# Reading a nanobody interface on an archease protein

The starting design is a 116-residue nanobody against an archease domain-containing protein from Methanomicrobiales. It sits across a target helix rich in acidic and aromatic residues, with CDR2 facing the acids and CDR3 reaching the neighbouring strands. All structures and changes in binding here come from computation, not measurement.

Target sequence: MSIEELPHTADVRRRIRAESREELFSLAAKAMFAVLYPGKCDVWSEKTMTIDADDPEDLLWEFLSDLLYISEVESFVVCETVIRFTGSGLIATLRGEPFQREKHEGGREIKGVSLSGLSIQTTGDMMSCDIIFDI

Starting nanobody: EVQLVESGGGLVQAGGSLRLFCAASGFTFDKYDNAWLRQAPGKRREWVALIRRRGRIRYADSVKDRFTISRDNAKNTVSLQMNSLKPEDTAIYFCARFDKYEGQLWGQGTQVTVSS

Predicted starting complex, target first:
């Protein structure tokens, strides 16, 4: 038996509650971008992404991970997402703007995205999921 | 034990090339998203290239057309071919993998230094 001190960097955990699957995914994306870019966001342009996955939790993770990758790799700040589900996947319109240092800096670096426990739950008319942003 | 080990870093003149390798033990790369990131002294870590478990590849604009990420499932390695290197490419390069439930795993990094 041992006790090991973990790094002081804390992960960010968010619980998303929504009335639809589209809203759940959109709010999850918004939660991530609020961590990355806490300041003002104005829509100047759009990007489209397409995701295919094997199951709903996989689809959510693929979606959020690709959003992180686009944000970091293409220096694009997403203000909002519009999601259309397809058979086993989705098409998302990402509405936002190119990264601008003086406008968008001050957020936290996200190293990766993961899901906690039972990732997507439905109770009555509400859906929820717990998302971990690794800082 | 699950781990990633980078290799192939070193000192190179501007305009030169290097190839980085990332070896995995305890898991197979083809079930994960894989990425190369880098961090220069005093700067934030930045994403360089990634390959999704389903094969889609993305590159940072600063390295596009100069760097190539590849995954060799038979050797269980991910590599980064870096051509036309510039002094601003000087950094510690990390390989990483990402999973829906297992989260992230990072290597220790390998130093790349590009002299002018």
């Amino acid at each position: 038996m041992s006790i090991e001190e973990l790094p002081h960097t804390a992960d960010v955990r968010r619980r998303i509650r929504a009335e639809s699957r589209e809203e759940l995914f959109s709010l999850a994306a918004k939660a991530m971008f609020a961590v990355l870019y806490p300041g003002k966001c104005d829509v100047w342009s759009e990007k489209t992404m397409t995701i295919d996955a094997d199951d709903p939790e996989d689809l959510l993770w693929e979606f959020l991970s690709d959003l992180l990758y686009i944000s970091e790799v293409e220096s694009f700040v997403v203000c909002e997402t519009v999601i259309r589900f397809t058979g086993s996947g989705l098409i998302a319109t990402l509405r936002g703007e190119p990264f601008q240092r003086e406008k968008h800096e001050g957020g936290r670096e996200i190293k990766g995205v993961s899901l906690s426990g039972l990732s997507i739950q439905t109770t009555g008319d509400m859906m929820s999921c717990d998302i971990i942003f690794d800082i | 034990e699950v781990q990633l080990v980078e290799s192939g870093g070193g000192l190179v003149q501007a305009g030169g090339s290097l190839r980085l390798f990332c070896a995995a033990s305890g898991f197979t790369f083809d079930k994960y998203d894989n990425a190369w990131l880098r961090q220069a002294p005093g700067k934030r870590r930045e994403w360089v290239a990634l390959i999704r478990r389903r094969g889609r590849i993305r590159y940072a604009d600063s390295v596009k057309d100069r760097f190539t990420i590849s995954r060799d499932n038979a050797k269980n390695t991910v590599s980064l071919q870096m051509n036309s290197l510039k002094p601003e490419d000087t950094a510690i390069y990390f390989c990483a993998r990402f999973d829906k439930y297992e989260g992230q795993l990072w290597g220790q990094g390998t130093q790349v230094t590009v002299s002018s």

Numbering is sequential along each chain, rather than by an antibody scheme. The binder's R52, R53, R54, R56 and R58 meet an acidic patch made of the target's D54, D58, E62, D66 and E74. Binder residues D33, W47 and L50 gather around the target's Y69, while K100 of CDR3 lies against the target's E57, W61 and L115.

Each round mutates the baseline, meaning the best design so far. Mutations carry forward only when the variant improves on it.

## CDR2 and the acidic patch

Round 1 is R53Y, in CDR2. With it in place, predicted binding falls. The arginine forms salt bridges with the target's D58 and E62, whereas tyrosine only hydrogen-bonds to E62 and rests against it. The binder's W106 also loses touch with target K111. A neutral ring seems a poor exchange for a positive charge between acids.

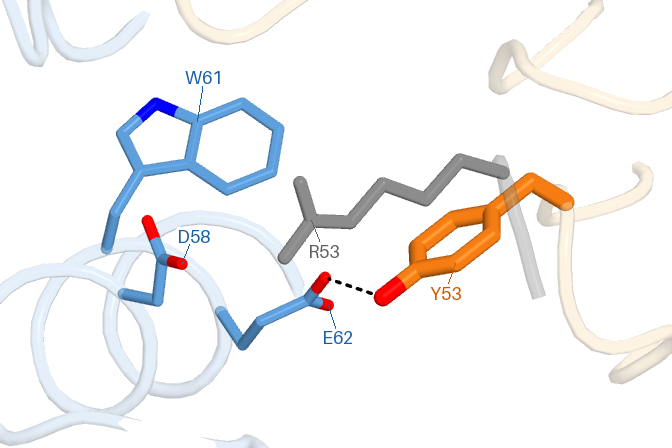
R53Y near target D58, W61 and E62, with the old side chain in gray, the new one in orange and target residues in blue. Throughout, dashed lines are the polar contacts of just the one model drawn; some don't hold up in repeat predictions, and the text doesn't count them.

Round 2 pairs L50P with R54K, both in CDR2. This variant is predicted to bind more tightly and becomes the baseline. Proline keeps leucine's contact with the target's Y69 and adds V73. Lysine only grazes target D52, A53 and D54, giving up arginine's hydrogen bond to the D52 backbone and its salt bridge with D54. A snugger nonpolar fit at position 50 could explain the gain, but neither mutation is tested alone.

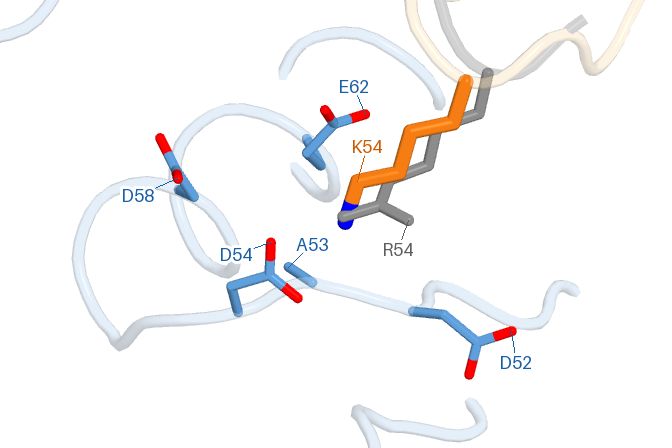
R54K beside target D52, A53 and D54.

Round 3 makes the CDR2 mutation R58K, and the modelled hold on the target loosens. In the baseline, arginine pairs with the target's D66 and leans on I70. Lysine instead pairs with E74 and leans on Y69. Meanwhile, the binder's D33 loses its hydrogen bond to target Y69, R52 comes off that ring, and F98 leaves target G112. Charge alone is apparently not enough here: arginine's reach and flat tip may keep the neighbours aligned.

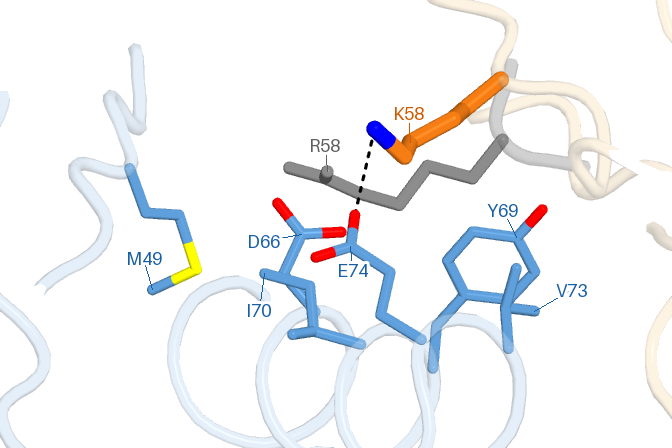
R58K among target D66, Y69, I70 and E74.

## CDR1 beside the target's W61 and Y69

Round 4 puts D33R into CDR1, and computed binding drops sharply. The aspartate sits against the target's W61 and hydrogen-bonds to Y69, despite lying near the negative E62. Reversing the charge might look attractive, but the arginine variant has no reliable placement on the target, so its contacts cannot be read. It may simply be too long for the space.

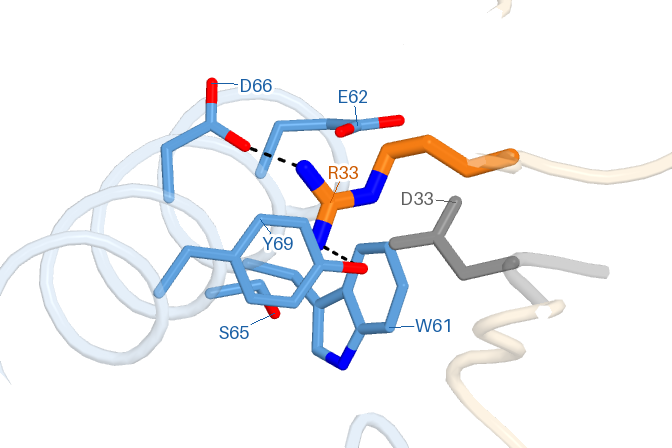
D33R with target W61, E62, D66 and Y69.

Round 5 tries D33S, a variant expected to bind far less tightly than the baseline. Serine still touches the target's W61 but makes no hydrogen bond to Y69. The binder's R52, R53 and R58 lose contacts with target Y69, E62 and I70, respectively. New interactions, including a hydrogen bond from binder W47 to target E72, do not compensate. Since a small residue also fares badly, bulk is unlikely to be the whole explanation at this position.

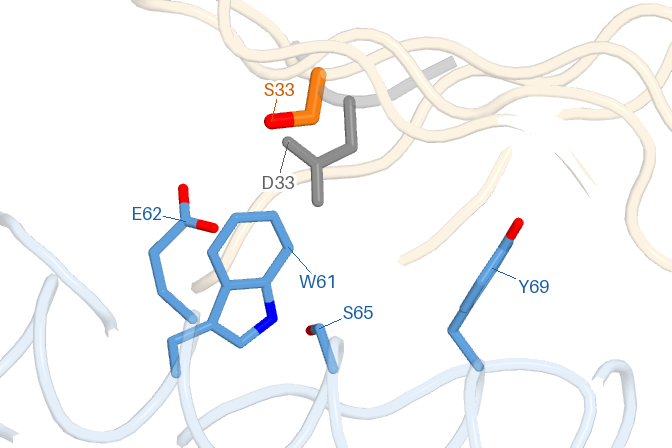
D33S with target W61, E62, S65 and Y69.

Round 6 brings D33M, and the predicted grip is much looser. Methionine removes the charge near the target's E62 and could in principle lie against W61, yet no dependable bound arrangement emerges. Like serine and arginine, it lacks the short carboxylate that seems suited to accepting a hydrogen bond from target Y69.

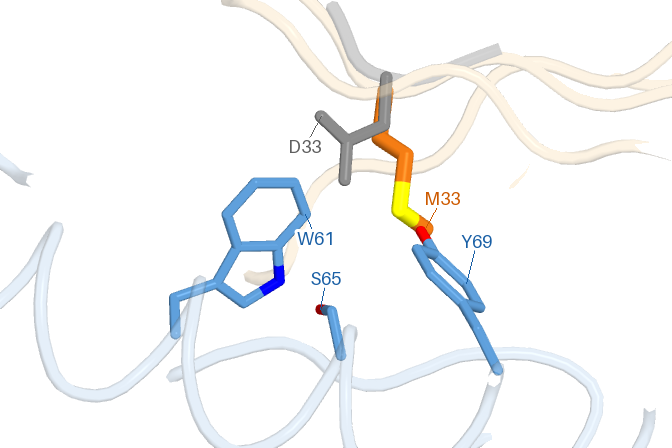
D33M laid onto the earlier design's pose, beside target W61, S65 and Y69.

## CDR3 and its neighbouring loops

Round 7 combines P50K in CDR2 with Y101F in CDR3. With both present, predicted binding falls steeply. In the baseline, P50 touches the target's Y69 and V73, and Y101 touches its L115. The variant cannot be placed with confidence. Putting a charge against a nonpolar patch looks more disruptive than removing a hydroxyl, though this round cannot separate the two.

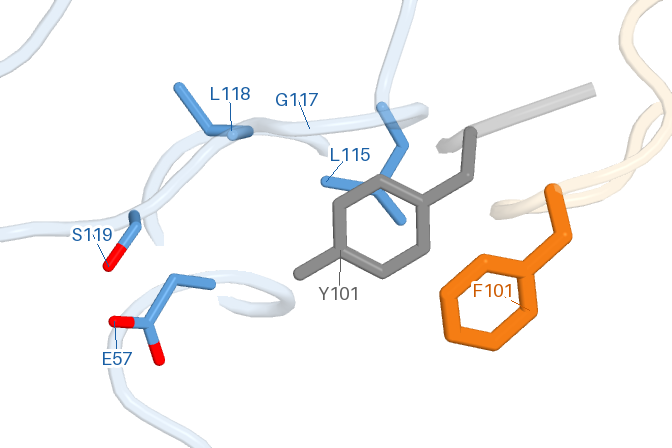
Y101F near target E57, L115 and L118.

Round 8 combines F29L in CDR1 with Y101K in CDR3. The variant is computed to bind more tightly and becomes the baseline. Position 29 has no persistent target contact before or after. K101 has none either, so the tyrosine's contact with target L115 is gone, but the adjacent K100 gains a hydrogen bond to the backbone of target E57. The benefit may come indirectly from how the loops settle, and it cannot be assigned to either mutation.

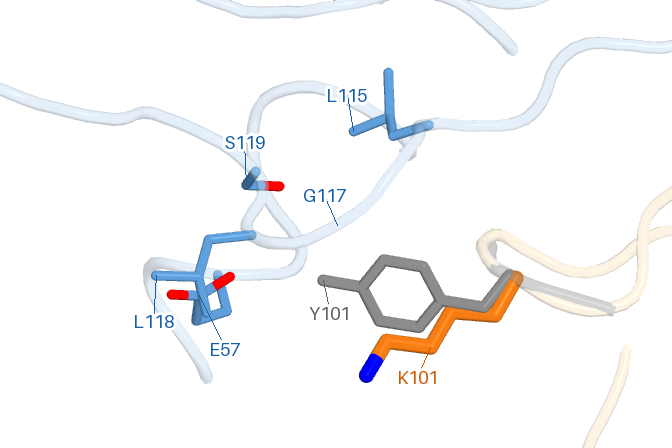
Y101K near target E57, L115 and L118.

Round 9 introduces D99Q in CDR3, and the modelled hold becomes much weaker. The aspartate only brushes the target's W61, V113 and S114, and the glutamine variant has no trustworthy pose. Such light contacts do not explain the loss. One possibility is that D99 shapes the loop that presents K100.

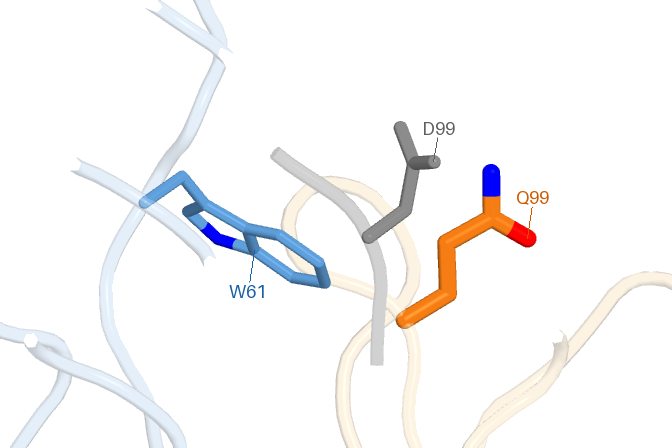
D99Q beside target W61.

## Around the target's helix

Round 10 tests D33E in CDR1, and predicted binding falls a long way. Glutamate keeps the charge and the contact with target W61, but loses the hydrogen bond and packing with Y69 and lies near the acidic D54 and E62. The binder's P50 also leaves target V73, while R52 loses Y69 and its bond to the E62 backbone. An extra methylene apparently carries the carboxylate away from its partner and toward like charges.

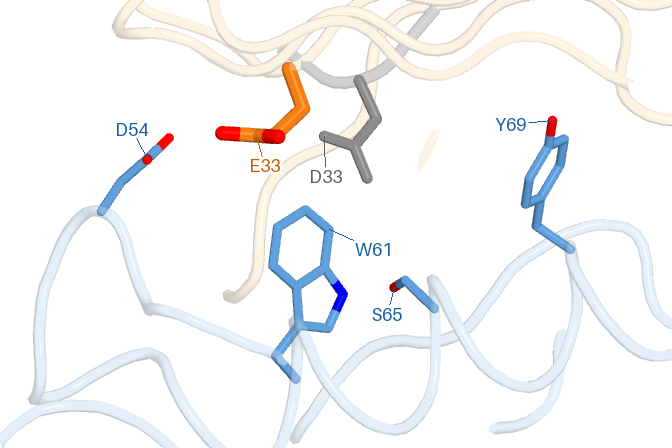
D33E with target D54, W61, S65 and Y69.

Round 11 joins D33F in CDR1 to R52Y in CDR2. This variant is predicted to bind far more weakly than the baseline, and its position on the target is uncertain. The baseline's R52 forms a salt bridge with target D66, hydrogen-bonds to the E62 backbone and lies along E62 and Y69. The aromatic replacements remove both that positive charge and the carboxylate that bonds to Y69, and either loss could be costly.

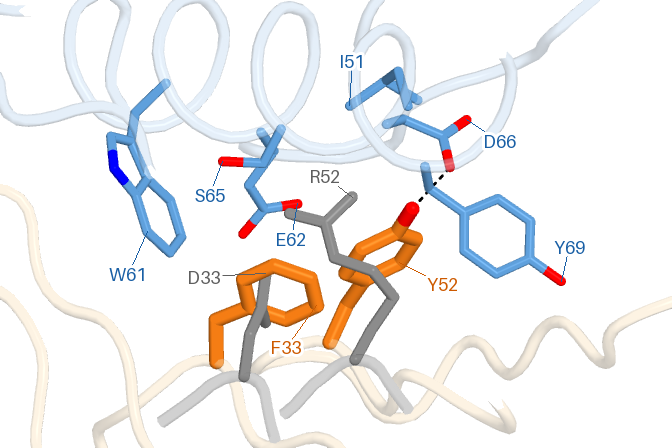
R52Y and D33F with target W61, E62, D66 and Y69.

Round 12 makes R52P in CDR2 and G103N in CDR3, leaving the computed grip much looser. The binder adopts a different pose, in which proline touches target V73 and keeps none of arginine's contacts. G103 skims the target's S114 and D134, while asparagine finds no lasting partner. Adding proline or removing glycine can restrict a backbone, so loop shape may matter alongside the lost charge.

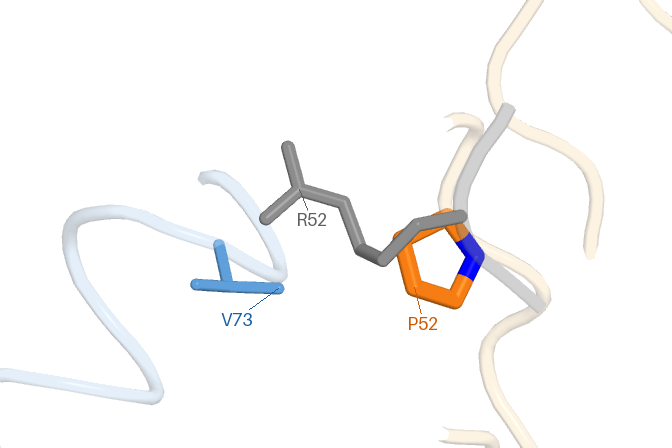
R52P beside target V73, with the old binder laid onto the new pose.

Round 13 combines D33M in CDR1 with D99L in CDR3, and expected binding drops heavily. Both aspartates lie by the target's W61, so nonpolar replacements might seem a natural match for its ring. No reliable complex results, however. The outcome is consistent with D33M alone and says little about leucine at 99.

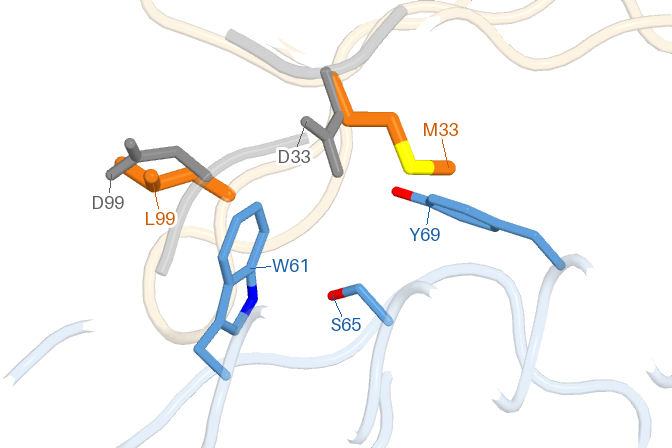
D33M and D99L laid onto the earlier design's pose, near target W61, S65 and Y69.

Round 14 places R52Y and R58F in CDR2. The variant is modelled as binding much less tightly, with no well-defined pose. Both arginines form salt bridges with target D66, with R52 also resting on the target's Y69 and R58 on its I70. Rings could offer packing surface, but they would probably leave D66 without its charged partners.

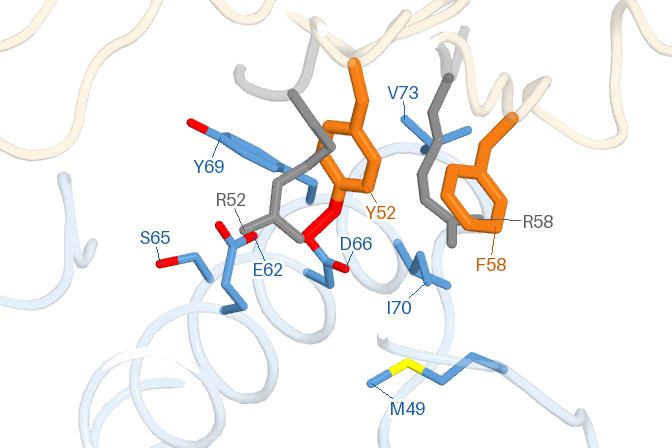
R52Y and R58F with target E62, D66, Y69 and I70.

## CDR3 along the target's strands

Round 15 pairs F98L with D99N, and the predicted hold is far weaker. Phenylalanine rests on the target's G112, where the absence of a side chain leaves room for a flat ring. Leucine merely grazes that area. Asparagine keeps aspartate's faint contacts with target W61, V113 and S114. Among other shifts, the binder's R53 trades target D58 for D54. Lost ring packing may contribute, but round 9 suggests that losing the acid at 99 could be enough.

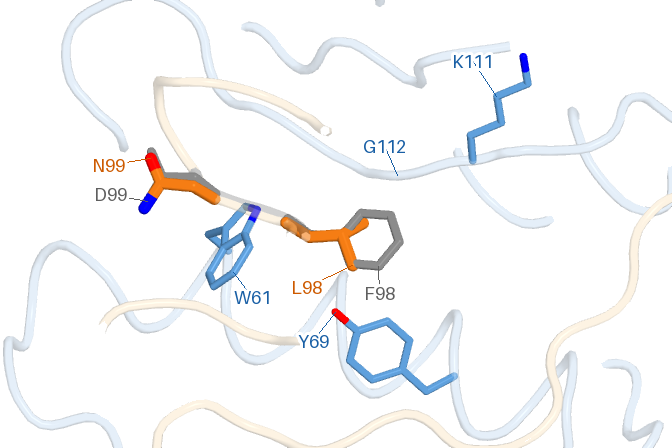
F98L and D99N near target W61, Y69, K111 and G112.

Round 16 is Q104S, toward the base of CDR3. Predicted binding rises, and the variant becomes the baseline. Glutamine lies against the target's K111 and D134, whereas serine gives up that packing and hydrogen-bonds to D134. A short hydroxyl side chain plausibly meets the carboxylate with less flexibility to lose on binding.

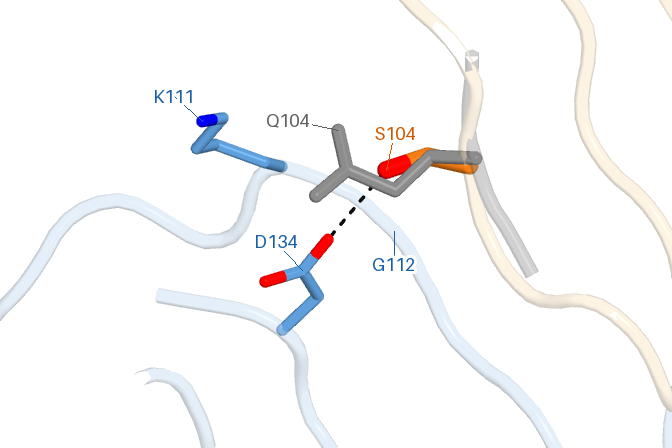
Q104S beside target K111, G112 and D134.

Round 17 combines R52Y in CDR2 with S104E in CDR3. This variant is expected to bind far less tightly than the baseline, and it has no convincing placement. Tyrosine cannot reproduce R52's salt bridge to target D66, and glutamate replaces a hydrogen-bond donor with a like charge beside target D134. Every variant containing R52Y has fared badly, but each carries a second mutation, so its own share is unknown.

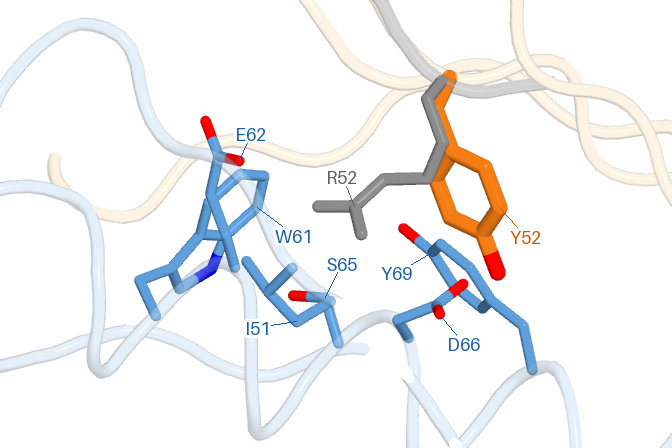
R52Y laid onto the earlier design's pose, with target E62, D66 and Y69.

Round 18 tries S104V, and the computed hold loosens greatly. Valine touches the target's K111 but cannot hydrogen-bond to D134 through its side chain. The binder's R58 gains a salt bridge with target E74, and F98 gains contact with target W61, without making up the difference. Taken with glutamine, this suggests that position 104 benefits more from a well-placed donor than from packing or small size alone.

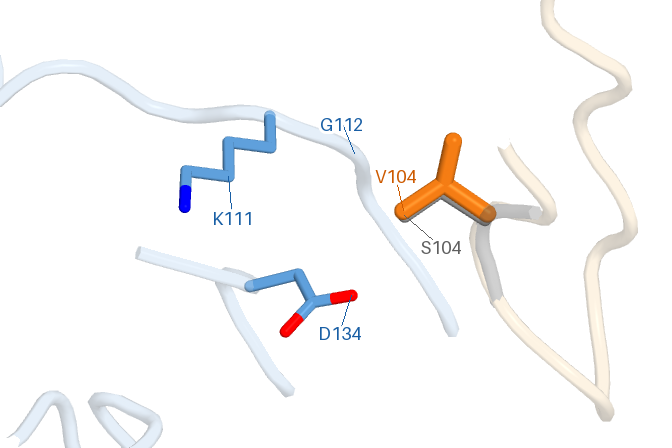
S104V beside target K111, G112 and D134.

## The interface as a whole

The best design is the round 16 variant, carrying F29L, L50P, R54K, Y101K and Q104S. It is predicted to bind far better than the start, and its interface is modelled with confidence.

Final sequence: EVQLVESGGGLVQAGGSLRLFCAASGFTLDKYDNAWLRQAPGKRREWVAPIRRKGRIRYADSVKDRFTISRDNAKNTVSLQMNSLKPEDTAIYFCARFDKKEGSLWGQGTQVTVSS

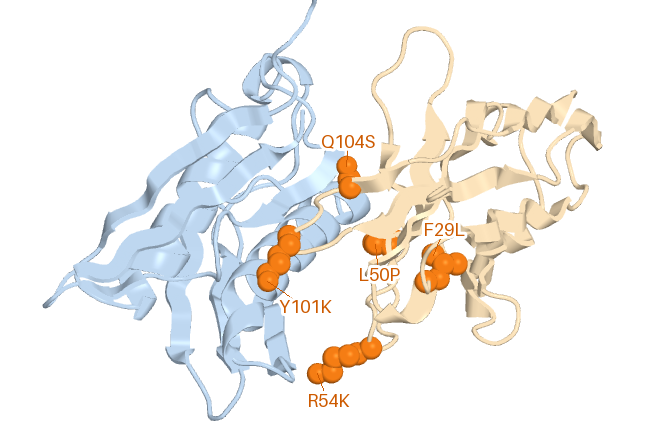
The final complex, with the target in pale blue, the binder in pale orange and side chains that differ from the start as orange spheres.

The predictions favor a positively charged CDR2 facing the target's acids: arginine at 52 and 58 for D66, and at 53 for D58 and E62. The binder's R56 and K54 also form salt bridges in the final model, with target D66 and D54. Around the target's Y69, they favor aspartate specifically at binder position 33, with nonpolar support from P50 and the unmutated framework W47.

In CDR3, the favored arrangement keeps F98 over target G112, D99 within the loop, and K100, which is never varied, against target E57, D58, W61 and L115. Position 104 does best with a small hydrogen-bond donor for target D134, while 29 and 101 can together do without their aromatic rings.

The predictions argue against trading CDR2 arginines for aromatics, replacing the aspartate at 33 or 99, or putting valine at 104, and less certainly against a charge at 50. Even D33E and R58K weaken predicted binding, so this target appears to reward the exact reach and shape of a side chain as well as its charge.